# A helical minibinder against a bacterial ATP-dependent zinc protease

Target sequence: MKRRRKPDLSLPVIGWREWVGLPLLSVDAIKVKVDSGARTSSLHAFHVERFRKEGGDFVRFQVHPLQRRSDVTIECVAPLLDYREIRSSNGAVTQRAVISTQLALLDELIDIELSLTRRDQMGFRMLLGREAIRSRFLVDSGLSYCDSSRRPAKRPRKGKSSGPEQT

Starting binder, 77 residues: NKEVRRLARKLARNLKSARRYFRRVFKKHGAKAFFSLLSDKGDDFSIFLRQFFRSFEFIRKFAKKLAKAIKKAAKNQ

Folding the sequences together gives this model.
């Protein structure tokens, strides 16, 4: 029997951007952009520090999951899976720590790899690579935030936000 | 019952994902190194324990949903 590559239309649909959870990093909600051009997902992390314990390698780092609220800082510890060298477009070579963790999206809990980067990636704290998506989700580039249960509550701003008073 | 089957399949997938995560970590670092963070009394212990609790609660919430759906299905037979 010849194997045919057809889309599995029974897979749940996500948009080009979503709110996701990273429960093994204590991140309840972080905004992610789908980046099918990247194999491995990436996360903007601060103060990345490697340490060893009982012969194992770990990293501690900080995540700022809300882009407009720098006062929200989450301290993270994760087992280090690997280090990878990444060349930027200007030829600079940087090393990135890669961790194994869990992604929560549409009530699915998915084992993923995350590279830790020191730079924002086009205004997103996290990019979701194709290894996290393939065989798990269909992507509709015209949709956003299909997992509505994960949106962080907006903090009211004086004179700026009035949901019922706006259309 | 369709809702019971749906939730059961999701719970099974979520447990399989958790199993794959721990298998990968234990293969890479050994179980001793991983559990040493759980026995540490410092800041890394507090962070790691909180992270574990959140992942565990995610799975527990699905188990509660399934239990409620089974109970409802039994009443409505």
């Amino acid at each position: 029997m010849k194997r045919r590559r057809k889309p599995d239309l029974s897979l749940p649909v996500i948009g080009w951007r979503e709110w996701v959870g990273l429960p093994l990093l204590s991140v309840d909600a972080i905004k992610v952009k789908v980046d099918s051009g990247a194999r491995t997902s990436s996360l903007h992390a601060f103060h990345v520090e490697r340490f060893r314990k009982e012969g194992g390698d770990f990293v501690r780092f900080q995540v700022h999951p809300l882009q407009r609220r720098s006062d929200v800082t989450i301290e993270c510890v994760a087992p280090l899976l690997d280090y990878r060298e990444i060349r930027s477009s200007n030829g600079a070579v940087t090393q990135r720590a890669v961790i194994s963790t869990q992604l929560a999206l549409l009530d699915e809990l998915i084992d993923i790899e995350l590279s830790l980067t020191r730079r924002d990636q086009m205004g997103f704290r996290m990019l979701l690579g194709r290894e996290a998506i393939r065989s798990r989700f269909l992507v509709d580039s015209g949709l956003s935030y299909c997992d509505s249960s994960r949106r962080p509550a907006k903090r009211p701003r004086k004179g700026k936000s009035s949901g019922p008073e706006q259309t | 019952n369709k809702e019971v089957r749906r939730l059961a399949r999701k719970l099974a997938r979520n447990l399989k994902s958790a199993r794959r995560y721990f298998r990968r970590v234990f293969k890479k670092h050994g179980a001793k190194a991983f559990f040493s963070l759980l026995s540490d009394k410092g800041d890394d212990f507090s962070i790691f324990l909180r992270q574990f609790f959140r992942s565990f609660e995610f799975i527990r919430k699905f188990a509660k949903k399934l239990a409620k759906a089974i109970k409802k299905a039994a009443k409505n037979q």

The site consists mostly of strands and loops. It offers nonpolar patches around target L24, L109 and the group F58, V77 and P79, with charged residues such as D28, K53, R60 and D107 nearby. Helices 1 and 3 of the binder cover most of it, while helix 2 rests against target F51, K53, E54 and F58.

All structures here are models, and every effect on binding comes from calculation, not from experiment. Each step is compared with the incumbent, the best design up to that point.

## The surface around target L24 and V77

Step 1 changes S to M at position 55, on helix 3, and predicted affinity increases. The serine packs against target L24 and hydrogen-bonds to Q102. Methionine keeps only the L24 contact, but binder S17 now bonds to target Q102. A larger nonpolar side chain probably suits the leucine better, especially with the glutamine finding another partner. The mutation is carried forward.

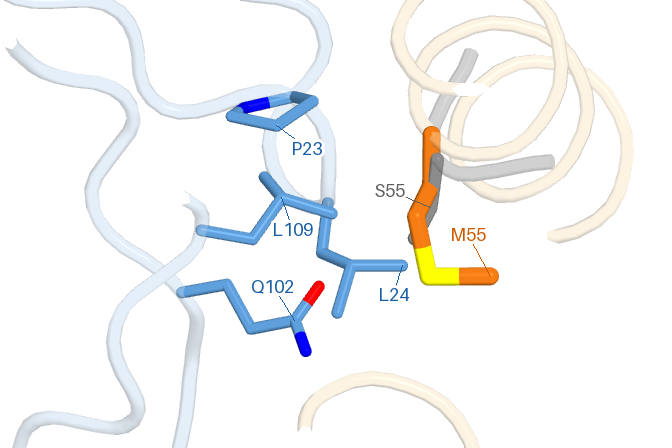
S to M at position 55 near target L24, Q102 and L109, with the old side chain gray, the new one orange and target residues blue. The close-ups each come from a single predicted structure, whose polar contacts are dashed; the text goes by what most predictions agree on, which may be fewer bonds.

Step 2 pairs Y to L at position 21 with F to Y at position 48, and the modelled interaction gets much weaker. On helix 1, leucine still meets target L24 but trades the tyrosine's S100 contact for Q102. On helix 3, F48 packs against target V77, whereas tyrosine only grazes V77 and P79. Losing a ring at 21 or bringing a hydroxyl to a nonpolar patch could each be costly, and the pair is dropped.

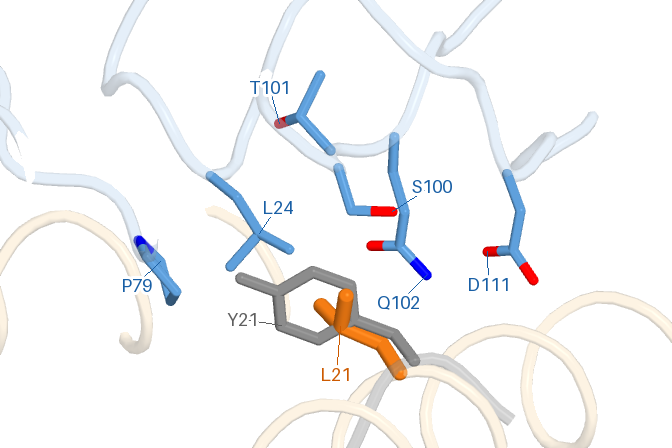
Y to L at position 21, with target L24, S100 and Q102.

With K to E at position 41 and F to M at position 48, step 3 outperforms the incumbent in silico and replaces it. Binder position 41, in a loop, has no lasting target contact either way. Methionine at 48 extends the packing from target V77 to F58 and P79, perhaps because a flexible chain follows this surface better than a ring. That is the more visible explanation, though the charge reversal may contribute.

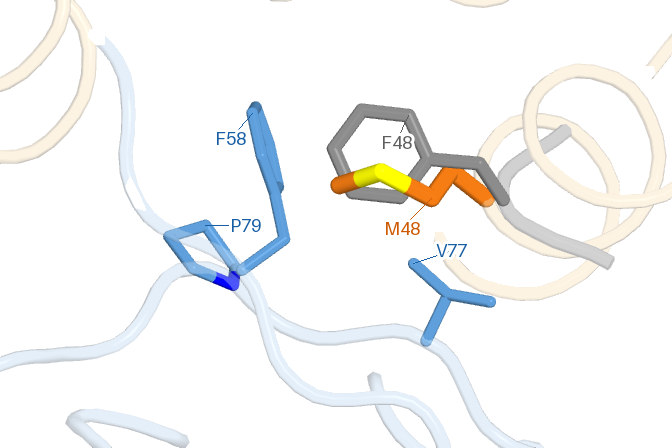
F to M at position 48, with target F58, V77 and P79.

Step 4 makes two mutations on helix 3, Q to G at position 51 and F to V at position 62, and predicted affinity is higher. The glutamine bonds to the backbone of target L24 and V77 and packs against L24 and L25, while glycine scarcely reaches the target. Valine keeps the phenylalanine's contact with target D107, which binder K65 now also meets. The lost hydrogen bonds do not explain a gain, although smaller side chains might let the helix settle more comfortably. Both mutations are kept, with neither singled out.

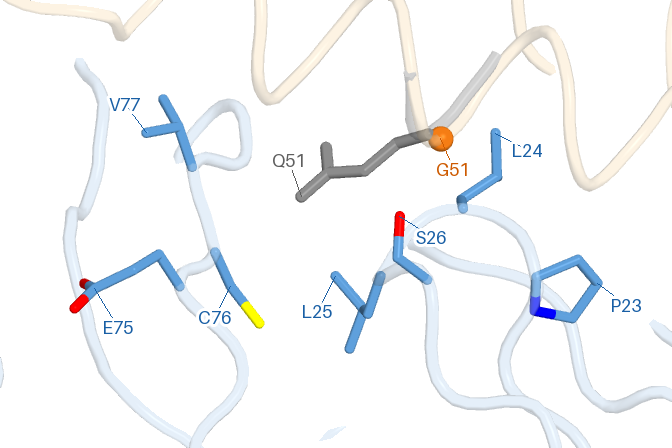
Q to G at position 51, with target P23, L24, S26 and V77.

## Polar contacts around the site

Step 5, F to L at position 22 with G to D at position 42, leaves predicted affinity about the same. Neither residue at binder position 22 holds a target contact. The new loop aspartate forms a salt bridge with target R60, but binder D44 already pairs with that arginine, so another partner may add little. Helix 1 also loses contacts, and the incumbent stays.

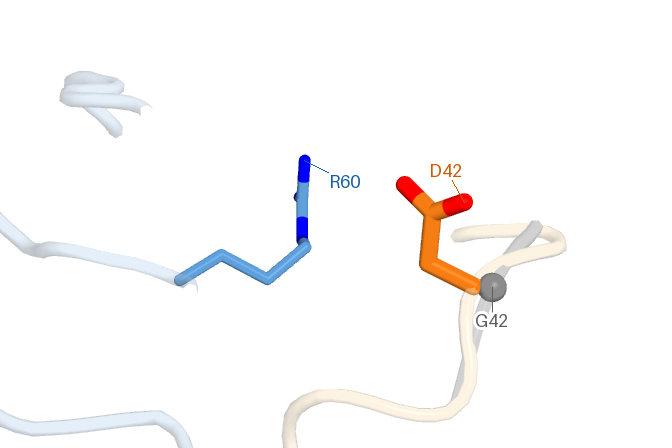
G to D at position 42, with target R60.

In step 6, H to N at position 29 and R to K at position 54 make no clear difference in silico, and neither is adopted. At the end of helix 1, histidine packs against target G56, D57 and P79 and bonds to the backbone of D57 and L80. Asparagine keeps only the D57 bond, a loss that is surprisingly well tolerated. On helix 3, lysine reproduces the arginine's salt bridge to target D28 and its packing against P23 and S26.

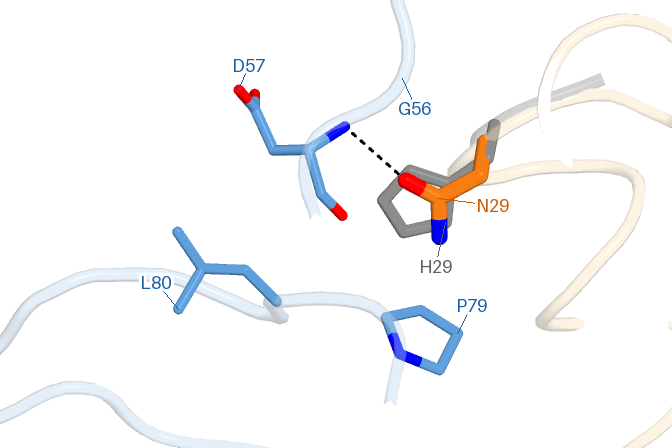
H to N at position 29, with target G56, D57, P79 and L80.

Step 7 changes S to A at position 17, on helix 1, and the modelled interaction holds level. The hydroxyl's bonds to target Q102 and D111 disappear, while the backbone bond to Q102 remains. Those side-chain bonds may be worth little more than bonds to water. The incumbent keeps its serine.

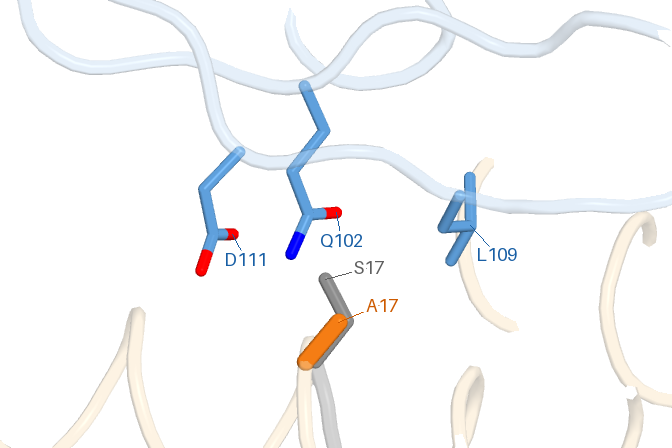
S to A at position 17, with target Q102, L109 and D111.

Predicted affinity again hardly moves in step 8, K to A at position 10. This helix 1 lysine bonds to the backbone of target L106 and packs against E108, whereas alanine only brushes D107 and E108. Binder R6 gains a salt bridge to target D107, which may compensate. The mutation is not retained.

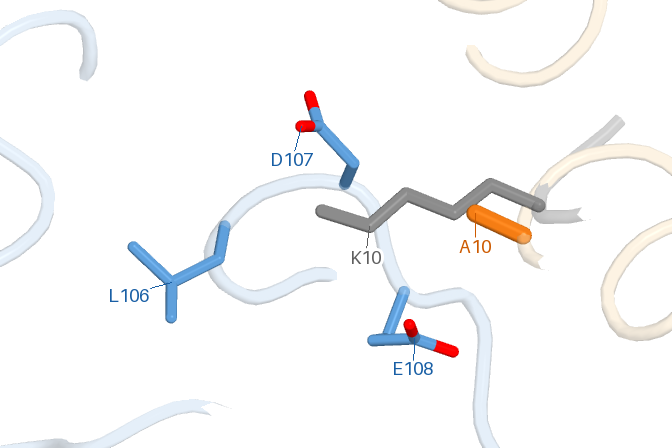
K to A at position 10, with target L106, D107 and E108.

Step 9 combines S to A at position 17 with R to K at position 54 and performs like the incumbent in silico. Alanine again gives up the hydroxyl's bonds, this time packing against target L109, and lysine preserves the D28 salt bridge. The pair is set aside.

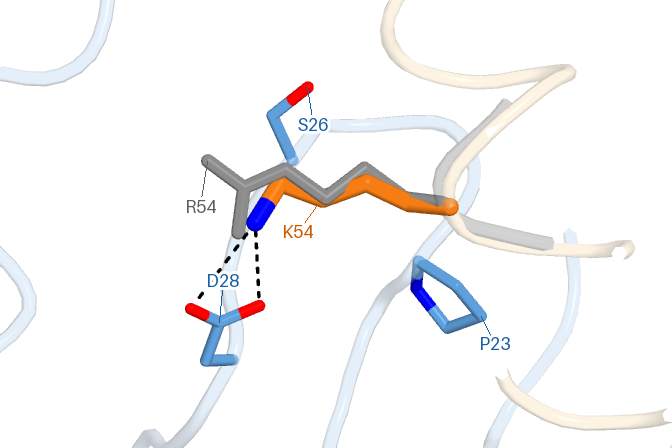
R to K at position 54, with target P23, S26 and D28.

## Along helix 3 and the neighbouring helix 1

Step 10 introduces M to F at position 48 and K to I at position 65, and predicted affinity decreases. Phenylalanine packs against target V77 and P79 but misses F58, which methionine reaches. Isoleucine cannot form the lysine's salt bridge with target D107 and makes only faint contact there. Either loss could be responsible, and both mutations are dropped.

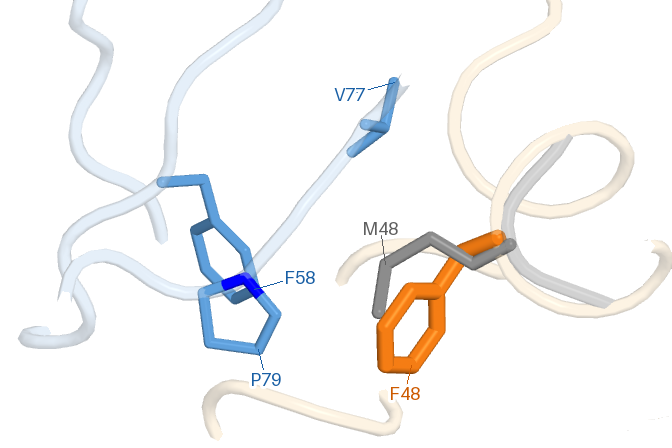
M to F at position 48, with target F58, V77 and P79.

For step 11, F to I at position 52 with R to K at position 54, the modelled interaction is essentially unchanged. Isoleucine largely gives up the ring's packing against target L24, perhaps affordable because binder Y21 and M55 also cover that leucine. Lysine again pairs with target D28. The incumbent stands.

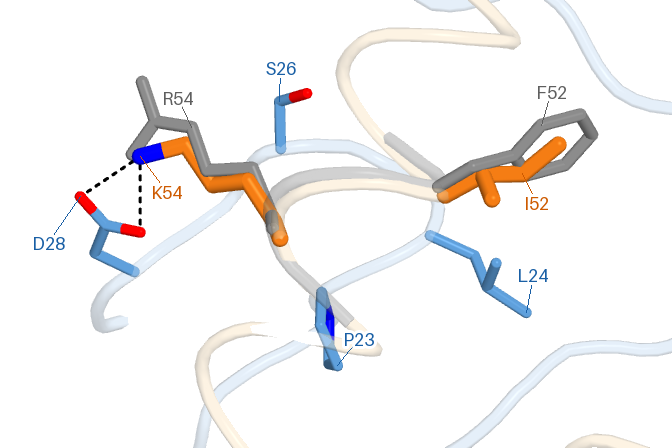
F to I at position 52 and R to K at position 54, with target P23, L24, S26 and D28.

Step 12 makes R to K at position 54 alone, with no appreciable change in predicted affinity. Contacts with target P23, S26 and D28 all persist, suggesting that either long, positive side chain serves. Arginine stays.

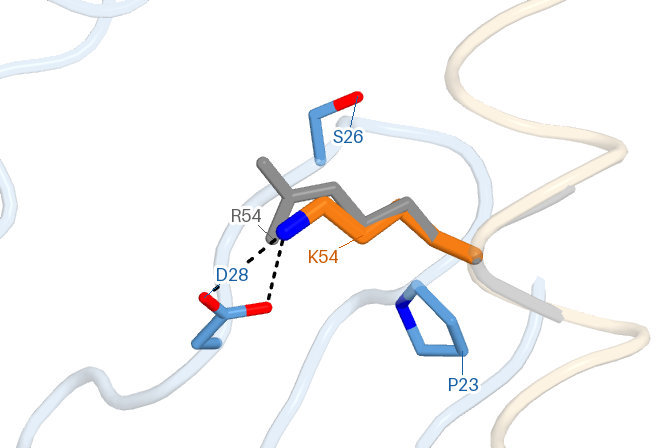
R to K at position 54, with target P23, S26 and D28.

Step 13, K to R at position 28 with R to K at position 54, ties with the incumbent in silico and is not adopted. On helix 1, arginine packs against target L81 and bonds to its backbone just as lysine does. Position 54 also keeps its partners, so both charge and contacts are conserved at these positions.

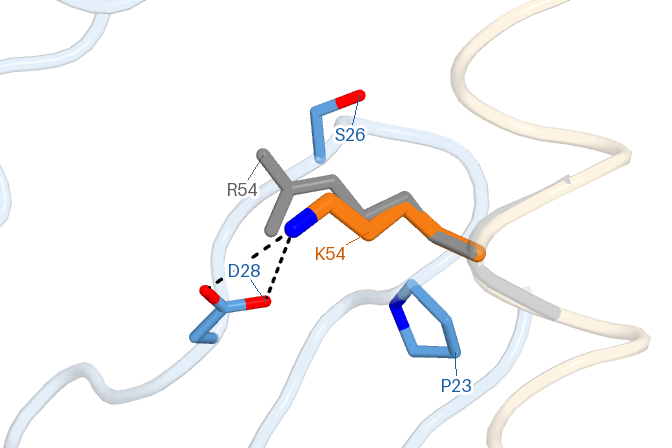
R to K at position 54, with target P23, S26 and D28.

Step 14 brings N to W at position 14 and I to K at position 59, and predicted affinity is far lower. The helix 1 asparagine bonds to the backbone of target D107 and L109. Tryptophan keeps the packing against E108 and L109 but loses those bonds, and binder K10 loses its target contacts too. Lysine at 59 still meets target L109 but places a charge beside a nonpolar side chain. Either mutation could do the damage, and neither is kept.

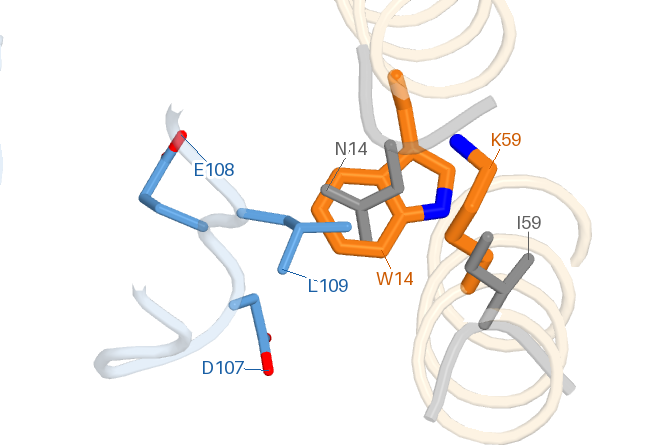
N to W at position 14 and I to K at position 59, with target D107, E108 and L109.

With M to Q at position 48, step 15 underperforms in silico. Methionine packs against target F58, V77 and P79, while glutamine, similar in length but polar, only skims V77. This single mutation suggests that the patch needs nonpolar character as well as reach. Methionine stays.

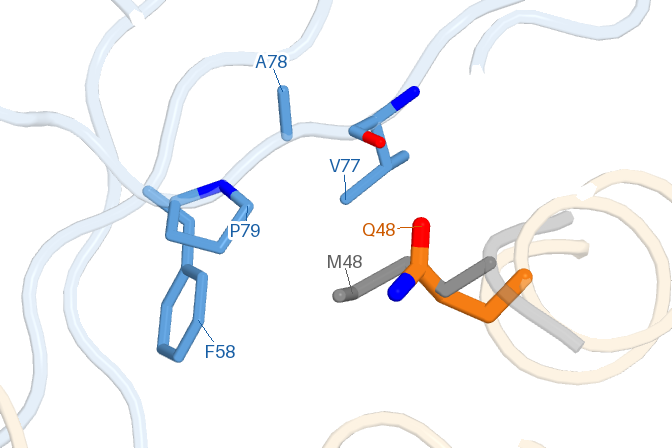
M to Q at position 48, with target F58, V77 and P79.

## What the target asks of a binder

The best design is the one from step 4, carrying E41, M48, G51, M55 and V62. Its predicted affinity is much higher than that of the start, and its interface is modelled with confidence.

Final sequence: NKEVRRLARKLARNLKSARRYFRRVFKKHGAKAFFSLLSDEGDDFSIMLRGFFRMFEFIRKVAKKLAKAIKKAAKNQ

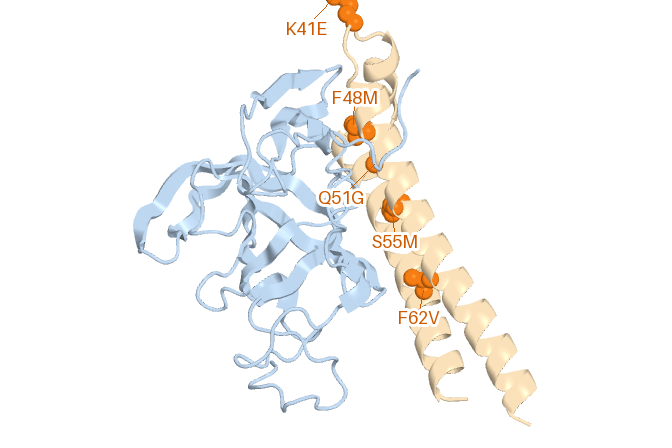
The final complex, with the target pale blue, the binder pale orange and side chains that differ from the start as orange spheres.

The predictions favor flexible nonpolar side chains on helix 3, most clearly methionine at binder position 55 against target L24 and at 48 against target F58, V77 and P79. They also favor small residues at binder positions 51 and 62, tested only as a pair.

Binder Y21 on target L24, N14 on the backbone of target D107 and L109, I59 on target L109 and K65 beside target D107 are worth keeping, though each was changed only alongside another mutation. Arginine and lysine serve about equally at binder positions 28 and 54, and positions 10, 17, 29 and 52 tolerate the smaller residues tried.

The models argue against glutamine at binder position 48 and, less directly, against an aromatic ring there, bulk at 14 or charge at 59. An extra salt bridge to target R60 shows no predicted benefit in the pairing tried.